Designing an antibody against an Ada metal-binding domain

The target is an Ada DNA repair metal-binding domain-containing protein from Bacillota.

Target sequence: MEREEKIKAVKNKDKRYDGQFFVAVKSTKIVCCPSCSSRTPLEKNIVFFDTLEEALINGYRPCKRCKPEMI

Starting antibody Fv, with each chain numbered sequentially: VH: DVQLVESGGGLVQPGGSRKLSCSASGFTFSDYAMHWVRQAPEKGLEWVAYIIRDGKVAYYADTVKGRFTISRDDPKNTLFLQMTSLRSEDTAMYYCVRFKYSLYGPPQIFWGQGTTLTVSS VL: DIVMTQATSSVPVTPGESVSISCRSSKSVQDDEGTSDLYWFLQRPGQSPQLLIYRASNRFSGVPDRFSGSGSGTAFTLTISRLEAEDVGVYYCMQDWERPYTFGAGTKLELK

In silico complex, binder last:
Amino acid sequence: MEREEKIKAVKNKDKRYDGQFFVAVKSTKIVCCPSCSSRTPLEKNIVFFDTLEEALINGYRPCKRCKPEMI
Amino acid sequence: DVQLVESGGGLVQPGGSRKLSCSASGFTFSDYAMHWVRQAPEKGLEWVAYIIRDGKVAYYADTVKGRFTISRDDPKNTLFLQMTSLRSEDTAMYYCVRFKYSLYGPPQIFWGQGTTLTVSS
Amino acid sequence: DIVMTQATSSVPVTPGESVSISCRSSKSVQDDEGTSDLYWFLQRPGQSPQLLIYRASNRFSGVPDRFSGSGSGTAFTLTISRLEAEDVGVYYCMQDWERPYTFGAGTKLELK
């Protein structure tokens, strides 16, 4: 998926993409599912990862709300 | 029907090693994070460890960190718990648990029947 | 670690009565939107635990409506109205807000 499509999925909180890619927020160092109920971060602060492991290796911690490690 | 069948328990000497297995059927095993939870005699339940869907990241309770290793073999639908440096306080019924969190709906939680580990001289 | 406290370890009960079981957490298990990551399980004699309540107040599928959960943050209650003999066993609260995920010590309901 292109970045713009991923951004749209995050804004729409689209559950169809949960587990397909991960939404990391640079300012908080938290990684979420696309459908996370947390406020949508600024686009400039979003880094996408294809796997949760990549996000964790890059220093992001799993979101307590959407629990991407448990979906 | 979802089934989780644990095995590999029994009697072990302190300081010994044991590998528990959990055979899964009735669902797509690779789609789920998997957990081990134990219940000591006359004690409550204790979360032990879990491993994420892709098997590359695991989390452990402090009581077992460094001694236990959780792993999975997705082609064989099998979850493992490798235990070393066993202590008497590790004596418990060990449950394999499928726990899938859902933000917007009910969680999917299914417990196996358990396998008993006894660590005693 | 978040400590889950069930102050009462055992409650003798009679079918038909209403009973409440308490659980307190040492730290809030509530998120920014007011949802508490609190579960109730029942373990009947000789069986594995089964889920009754998730997110503090939601009954899991197939759970009779005589079971209700309430509370938020750090204080939670499971209420069983019109208790039936099959409701005996050990009730556990659990949080999955923070690792390690932790359980209360259990409250046993047993027939008088």

All structures and binding outcomes here are computed predictions, not measurements.

The first candidate makes heavy-chain Y to G at position 59 and light-chain E to K at position 98. Y59 grazes target L56 and P62, while E98 forms a salt bridge with target K64. Predicted affinity is severely compromised, so the starting design remains the parent sequence. No reliable pose emerges, but setting lysine against lysine is a plausible cause.

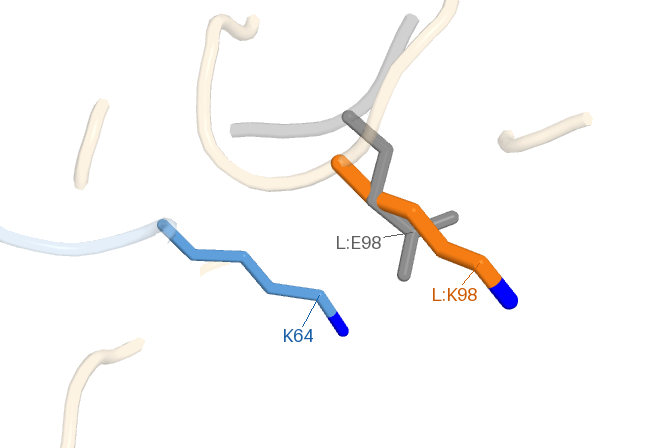
Light-chain E to K at position 98 beside target K64, with the old side chain gray, the new one orange and target residues blue. Only one of the repeated predictions is pictured each time, with dashes for its possible hydrogen bonds; the discussion ignores those that don't recur across predictions.

The next candidate makes heavy-chain V to A at 57 and G to E at 105, plus light-chain E to D at 98. V57 rests against target E53 and L56, G105 has no lasting contact, and E98 pairs with target K64. With these mutations, predicted binding improves, and all are carried forward. A57 makes a backbone hydrogen bond to target E53, D98 keeps its salt bridge, and E105 adds one to target K15, which may explain the gain.

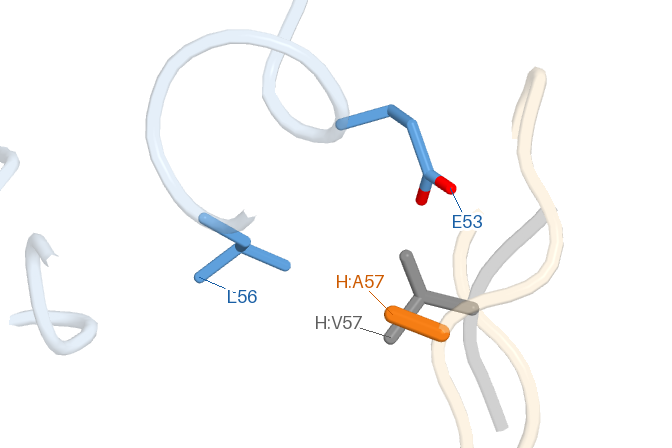
Heavy-chain V to A at 57, with target E53 and L56.

Next come heavy-chain D to M at 31 and A to I at 57, with light-chain D to N at 96. D31 brushes target I71, A57 bonds to target E53, and D96 lies against target K67, hydrogen bonding through its backbone. Tighter binding is computed, making this the parent sequence. M31 remains peripheral, I57 covers target E53 and L56, and N96 additionally reaches target M70. Fuller packing may outweigh the loss of light-chain D37's salt bridge to target K67.

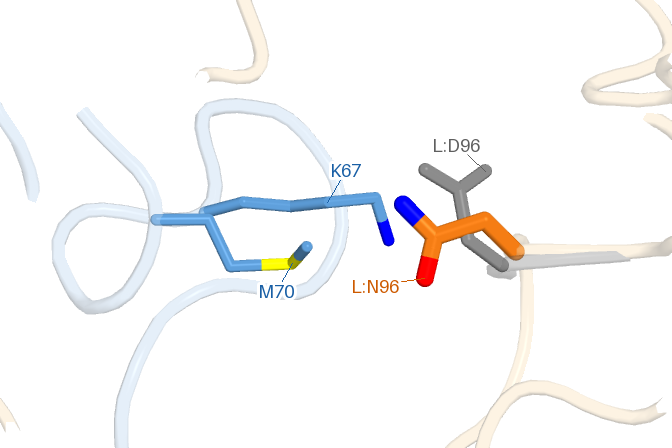
Light-chain D to N at 96, with target K67 and M70.

Heavy-chain I to H at 52 now accompanies light-chain W to H at 97. I52 touches target E53, while W97 leans on target K64 and makes a backbone hydrogen bond to target K67. This variant is expected to bind more loosely and is dropped. H52 shifts to target L52 and E69, and H97 only skims the two lysines. Its smaller ring probably covers a lysine's hydrocarbon stem less well.

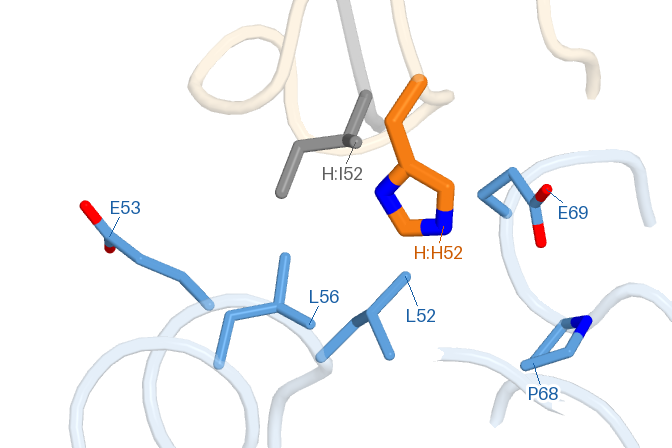
Heavy-chain I to H at 52, with target L52, E53, L56 and E69.

The same positions change again, heavy-chain I to N at 52 and light-chain W to E at 97, alongside light-chain R to K at 99. R99 bridges to target E69 and hydrogen bonds to the backbone of target P62 and C63. The prediction places this candidate far below the parent sequence. N52 and E97 make little contact, and K99 keeps the salt bridge but loses the backbone bonds. Charge alone seems a poor substitute for shape.

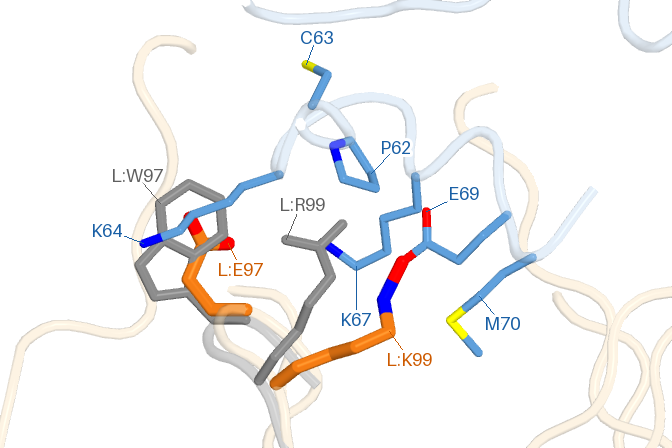
Light-chain R to K at 99 and W to E at 97, with target P62, C63, K64, K67 and E69.

Another candidate restores starting residues: heavy-chain I to V at 57, and light-chain N to D at 96 and D to E at 98. The outgoing residues touch target E53 and L56, K67 and M70, and K64, respectively. Predicted affinity is compromised, and the parent sequence stays. V57 and E98 keep those partners, but D96 loses target M70, and light-chain K27 sits near the like-charged target K64. Either change could contribute.

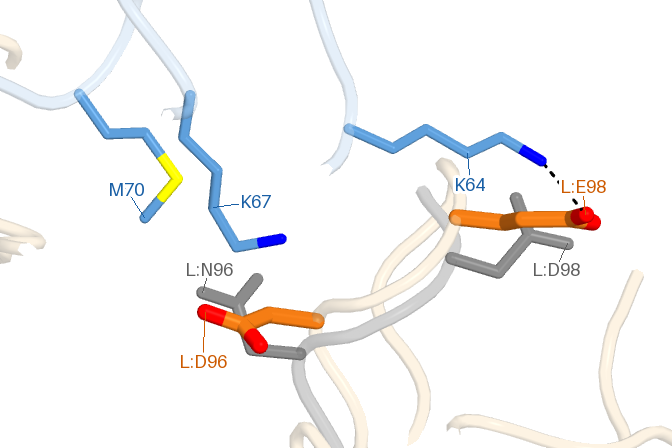
Light-chain N to D at 96 and D to E at 98, with target K64, K67 and M70.

Heavy-chain I to V at 57 returns, paired with heavy-chain Y to I at 50, where the tyrosine lies against target E69. Modelled binding improves, and both mutations are kept. Each retains its partners, while heavy-chain I52 and light-chain Y101 gain contacts with target E69. The smaller I50 may give these neighbors room.

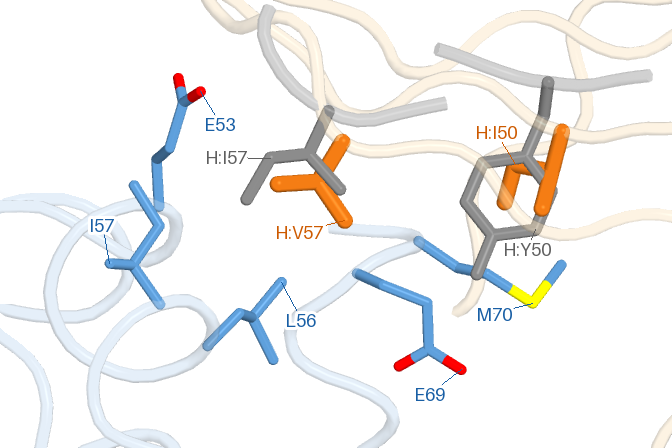
Heavy-chain I to V at 57 and Y to I at 50, with target E53, L56 and E69.

Next are heavy-chain M to D at 31 and D to N at 54, plus light-chain D to S at 37. M31 and D54 graze target I71 and E53, while D37 again bridges to target K67. Computed binding is about unaltered, so the parent sequence stands. The heavy-chain positions stay marginal, and S37 hydrogen bonds to target K67, suggesting that a neutral polar partner can serve here.

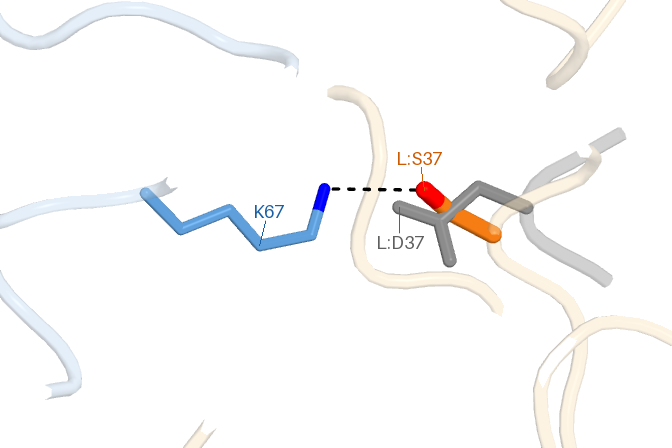
Light-chain D to S at 37, with target K67.

The following candidate makes heavy-chain L to F at 103 and Y to F at 104, with light-chain D to Y at 32. L103 nestles against target C36, R65 and C66, Y104 hydrogen bonds to the backbone of target S35, and D32 pairs with target R65. It is predicted to bind more loosely and is discarded. F103 moves to target S37, F104 lacks the bonding hydroxyl, and Y32 trades the salt bridge for contacts with target S38 and R65. Any of these losses could matter.

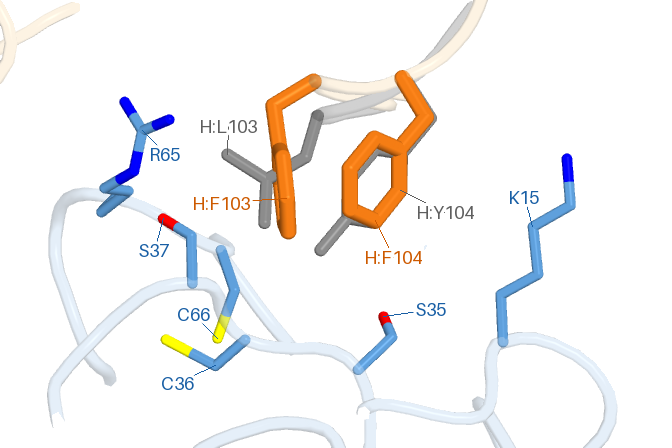
Heavy-chain L to F at 103 and Y to F at 104, with target S35, C36, S37, R65 and C66.

Now come heavy-chain K to N at 56 and V to Y at 57, with light-chain N to L at 96. K56 makes a backbone hydrogen bond to target E53, V57 touches target E53 and L56, and N96 contacts target K67 and M70. The prediction puts this candidate above the parent sequence, which it replaces. N56 keeps the bond, Y57 adds another while covering target L56 and I57, and L96 fits against target K67 and M70. Greater burial of nonpolar surface is a likely reason.

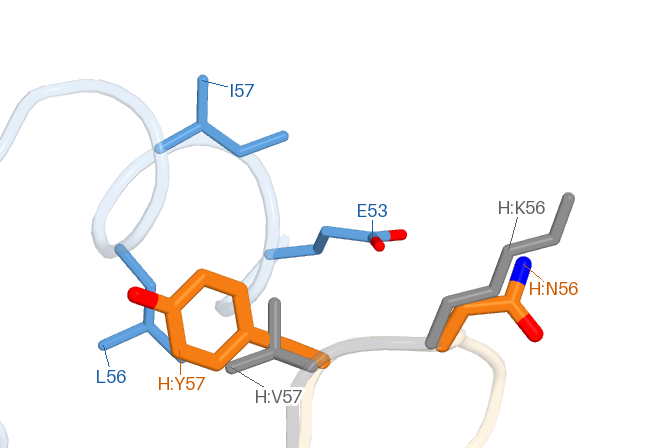
Heavy-chain V to Y at 57 and K to N at 56, with target E53, L56 and I57.

Heavy-chain Y to H at 101 and Y to K at 104 join light-chain L to N at 96. Heavy-chain Y101 spans target C66, K67 and M70 and bonds to the backbone of target R65. Y104 touches target K15 and S35, and L96 target K67 and M70. Predicted affinity is compromised, so nothing is kept. N96 preserves its contacts, but H101 loses the R65 bond and K104 disengages, perhaps repelled by target K15.

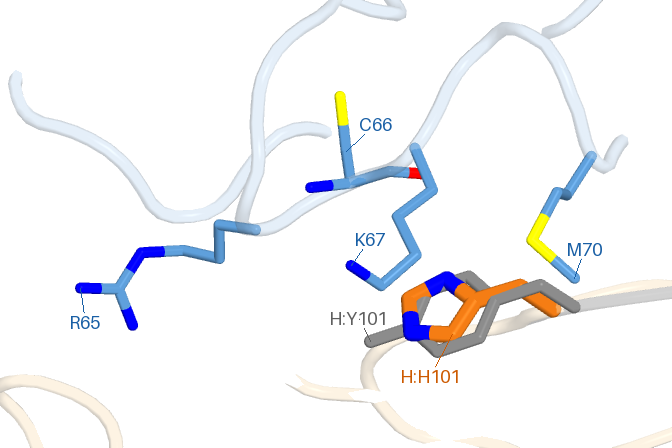
Heavy-chain Y to H at 101, with target R65, C66, K67 and M70.

The next mutations are heavy-chain A to V at 33 and Y to F at 57, and light-chain Y to K at 101. A33 skims target E69 and M70, Y57 contacts target E53, L56 and I57, and light-chain Y101 bonds to target E69 while touching M70. Modelled binding weakens sharply, and the candidate is dropped. V33 reaches target M70, F57 retains only target L56, and K101 bridges to target E69 but leaves M70. Heavy-chain H35 also loses that methionine, so disturbed packing there may be responsible.

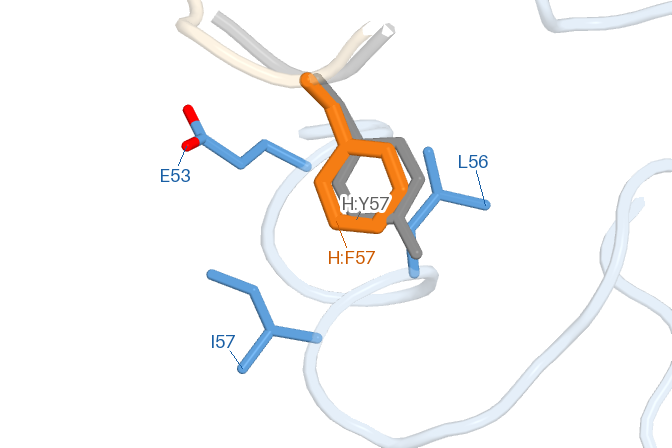
Heavy-chain Y to F at 57, with target E53, L56 and I57.

Both tyrosines at position 101 now change, heavy-chain Y to R and light-chain Y to L, along with heavy-chain N to D at 56. Both tyrosines touch target M70, and N56 bonds to target E53. Weaker binding is computed, leaving the parent sequence in place. D56 keeps its bond, but L101 loses contact and R101 brings positive charge near target K67, both plausible costs.

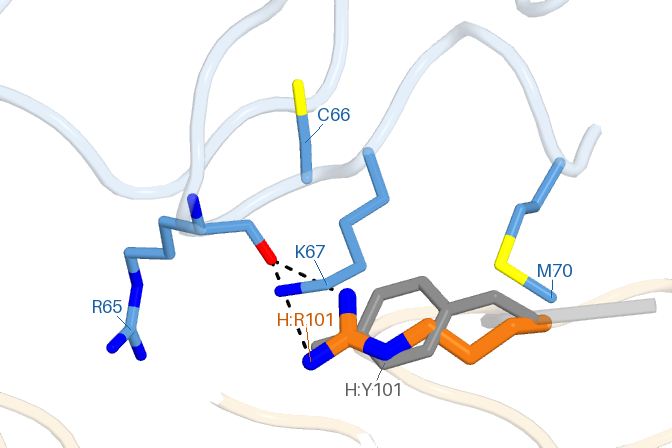
Heavy-chain Y to R at 101, with target R65, C66, K67 and M70.

A heavy-chain candidate follows: H to D at 35, R to Y at 53 and L to F at 103. H35 touches target M70, R53 brushes target G19 and I71, and L103 meets target C36, R65 and C66. It is expected to bind far more loosely and is set aside. Although Y53 settles against target G19, F22 and I71, D35 nearly loses target M70. F103 again loses both target cysteines, suggesting that the ring fits poorly.

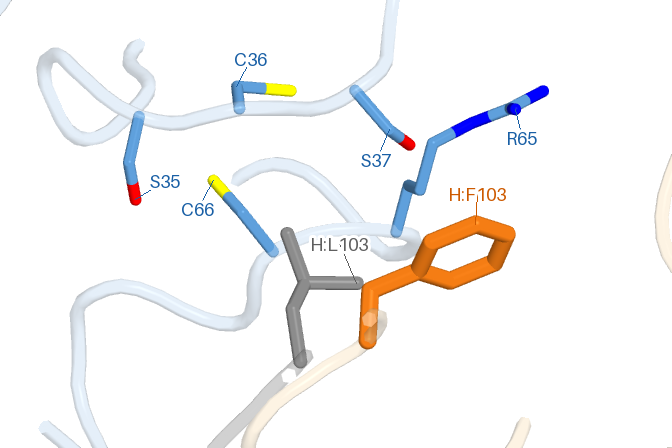
Heavy-chain L to F at 103, with target C36, R65 and C66.

Heavy-chain A to P at 33 and I to Q at 52 come with light-chain D to N at 31. A33 skims target E69 and M70, I52 touches target E53, L56 and E69, and D31 bridges to target R65. The prediction falls far below the parent sequence, which stays. P33 reaches target M70, Q52 shifts toward target L52, and N31 gives up the salt bridge. Heavy-chain N56 and Y57 lose their bonds to target E53, suggesting that this loop is displaced.

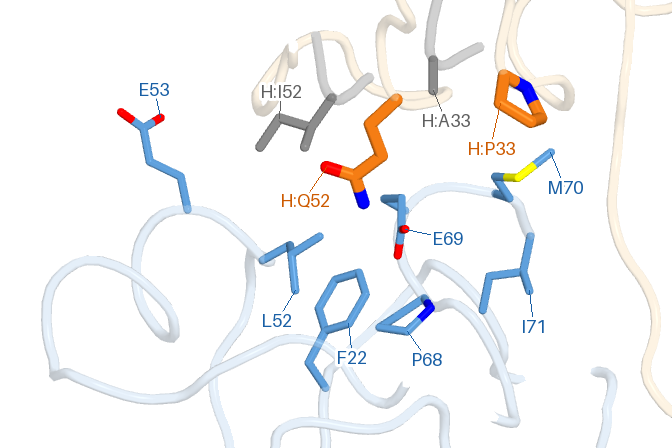
Heavy-chain I to Q at 52 and A to P at 33, with target L52, E53, E69 and M70.

Next are heavy-chain I to Y at 50 and Y to R at 59, with light-chain R to Q at 99. I50 touches target E69, Y59 rests on target P62, and R99 bridges to target E69. Predicted affinity is compromised, and none is adopted. Y50 keeps its partner, but R59 disengages and Q99 offers only a hydrogen bond. Lost packing and lost charge pairing may both count.

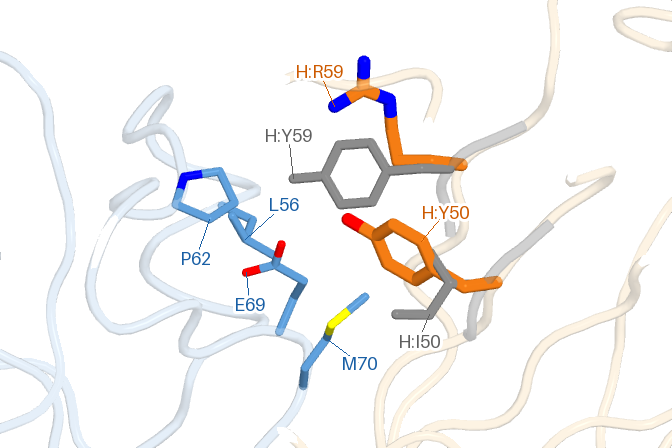
Heavy-chain I to Y at 50 and Y to R at 59, with target P62 and E69.

Heavy-chain L to M at 103 is combined with light-chain E to P at 33 and D to E at 37. L103 touches target C36, R65 and C66, E33 engages target S37 and R65, and D37 bridges to target K67. Modelled binding holds roughly steady, so the parent sequence remains. Flexible M103 keeps leucine's partners and adds target S37, P33 loses contact, and E37 merely lies against target K67. Gains and losses may cancel.

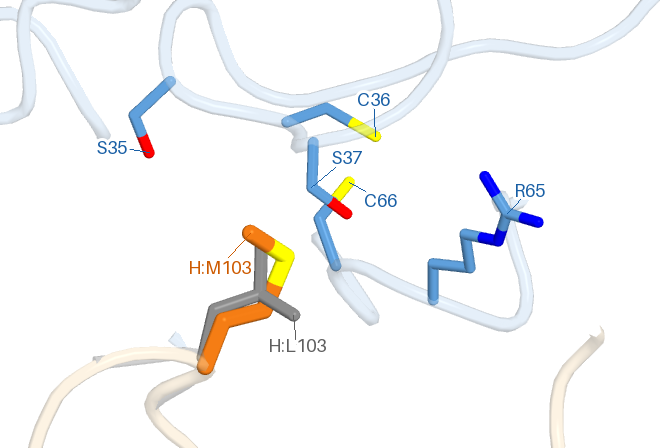
Heavy-chain L to M at 103, with target C36, S37, R65 and C66.

The best design is therefore the tenth candidate, predicted to bind far better than the start. It carries the new heavy-chain M31, I50, N56, Y57 and E105 and light-chain L96 and D98.

Final sequence: VH: DVQLVESGGGLVQPGGSRKLSCSASGFTFSMYAMHWVRQAPEKGLEWVAIIIRDGNYAYYADTVKGRFTISRDDPKNTLFLQMTSLRSEDTAMYYCVRFKYSLYEPPQIFWGQGTTLTVSS VL: DIVMTQATSSVPVTPGESVSISCRSSKSVQDDEGTSDLYWFLQRPGQSPQLLIYRASNRFSGVPDRFSGSGSGTAFTLTISRLEAEDVGVYYCMQLWDRPYTFGAGTKLELK

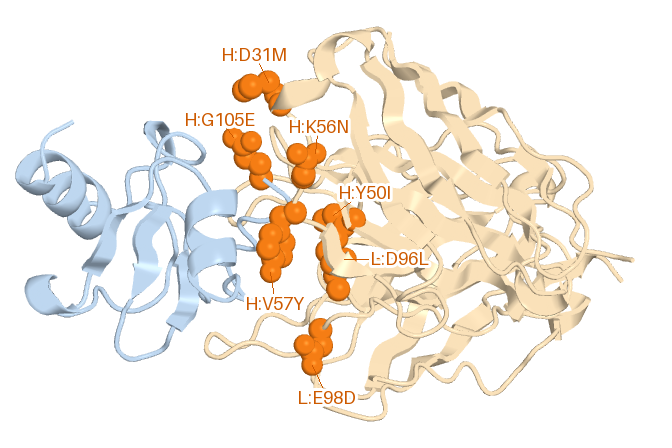
The whole final complex, with the target pale blue, the binder pale orange and side chains that differ from the start as orange spheres.

Because mutations came in groups, individual preferences are inferences. The predictions favor acidic partners for the target's basic residues: heavy-chain E105 for K15, light-chain D98 for K64, and light-chain D31 and D32 for R65. Target E69 suits light-chain R99.

They also favor close packing around target K67 and M70 by heavy-chain H35, F99 and Y101 and light-chain L96 and Y101, with light-chain W97 covering target K64. Target E53, L56 and I57 suit heavy-chain I52 and Y57. Heavy-chain Y59 covers target P62, Y104 bonds to target S35, and leucine or methionine at 103 fits the target's cysteines.

The predictions argue against positive charge near the target's lysines, polar replacements for heavy-chain I52, phenylalanine at heavy-chain 103, and giving up tyrosines that both pack and hydrogen bond.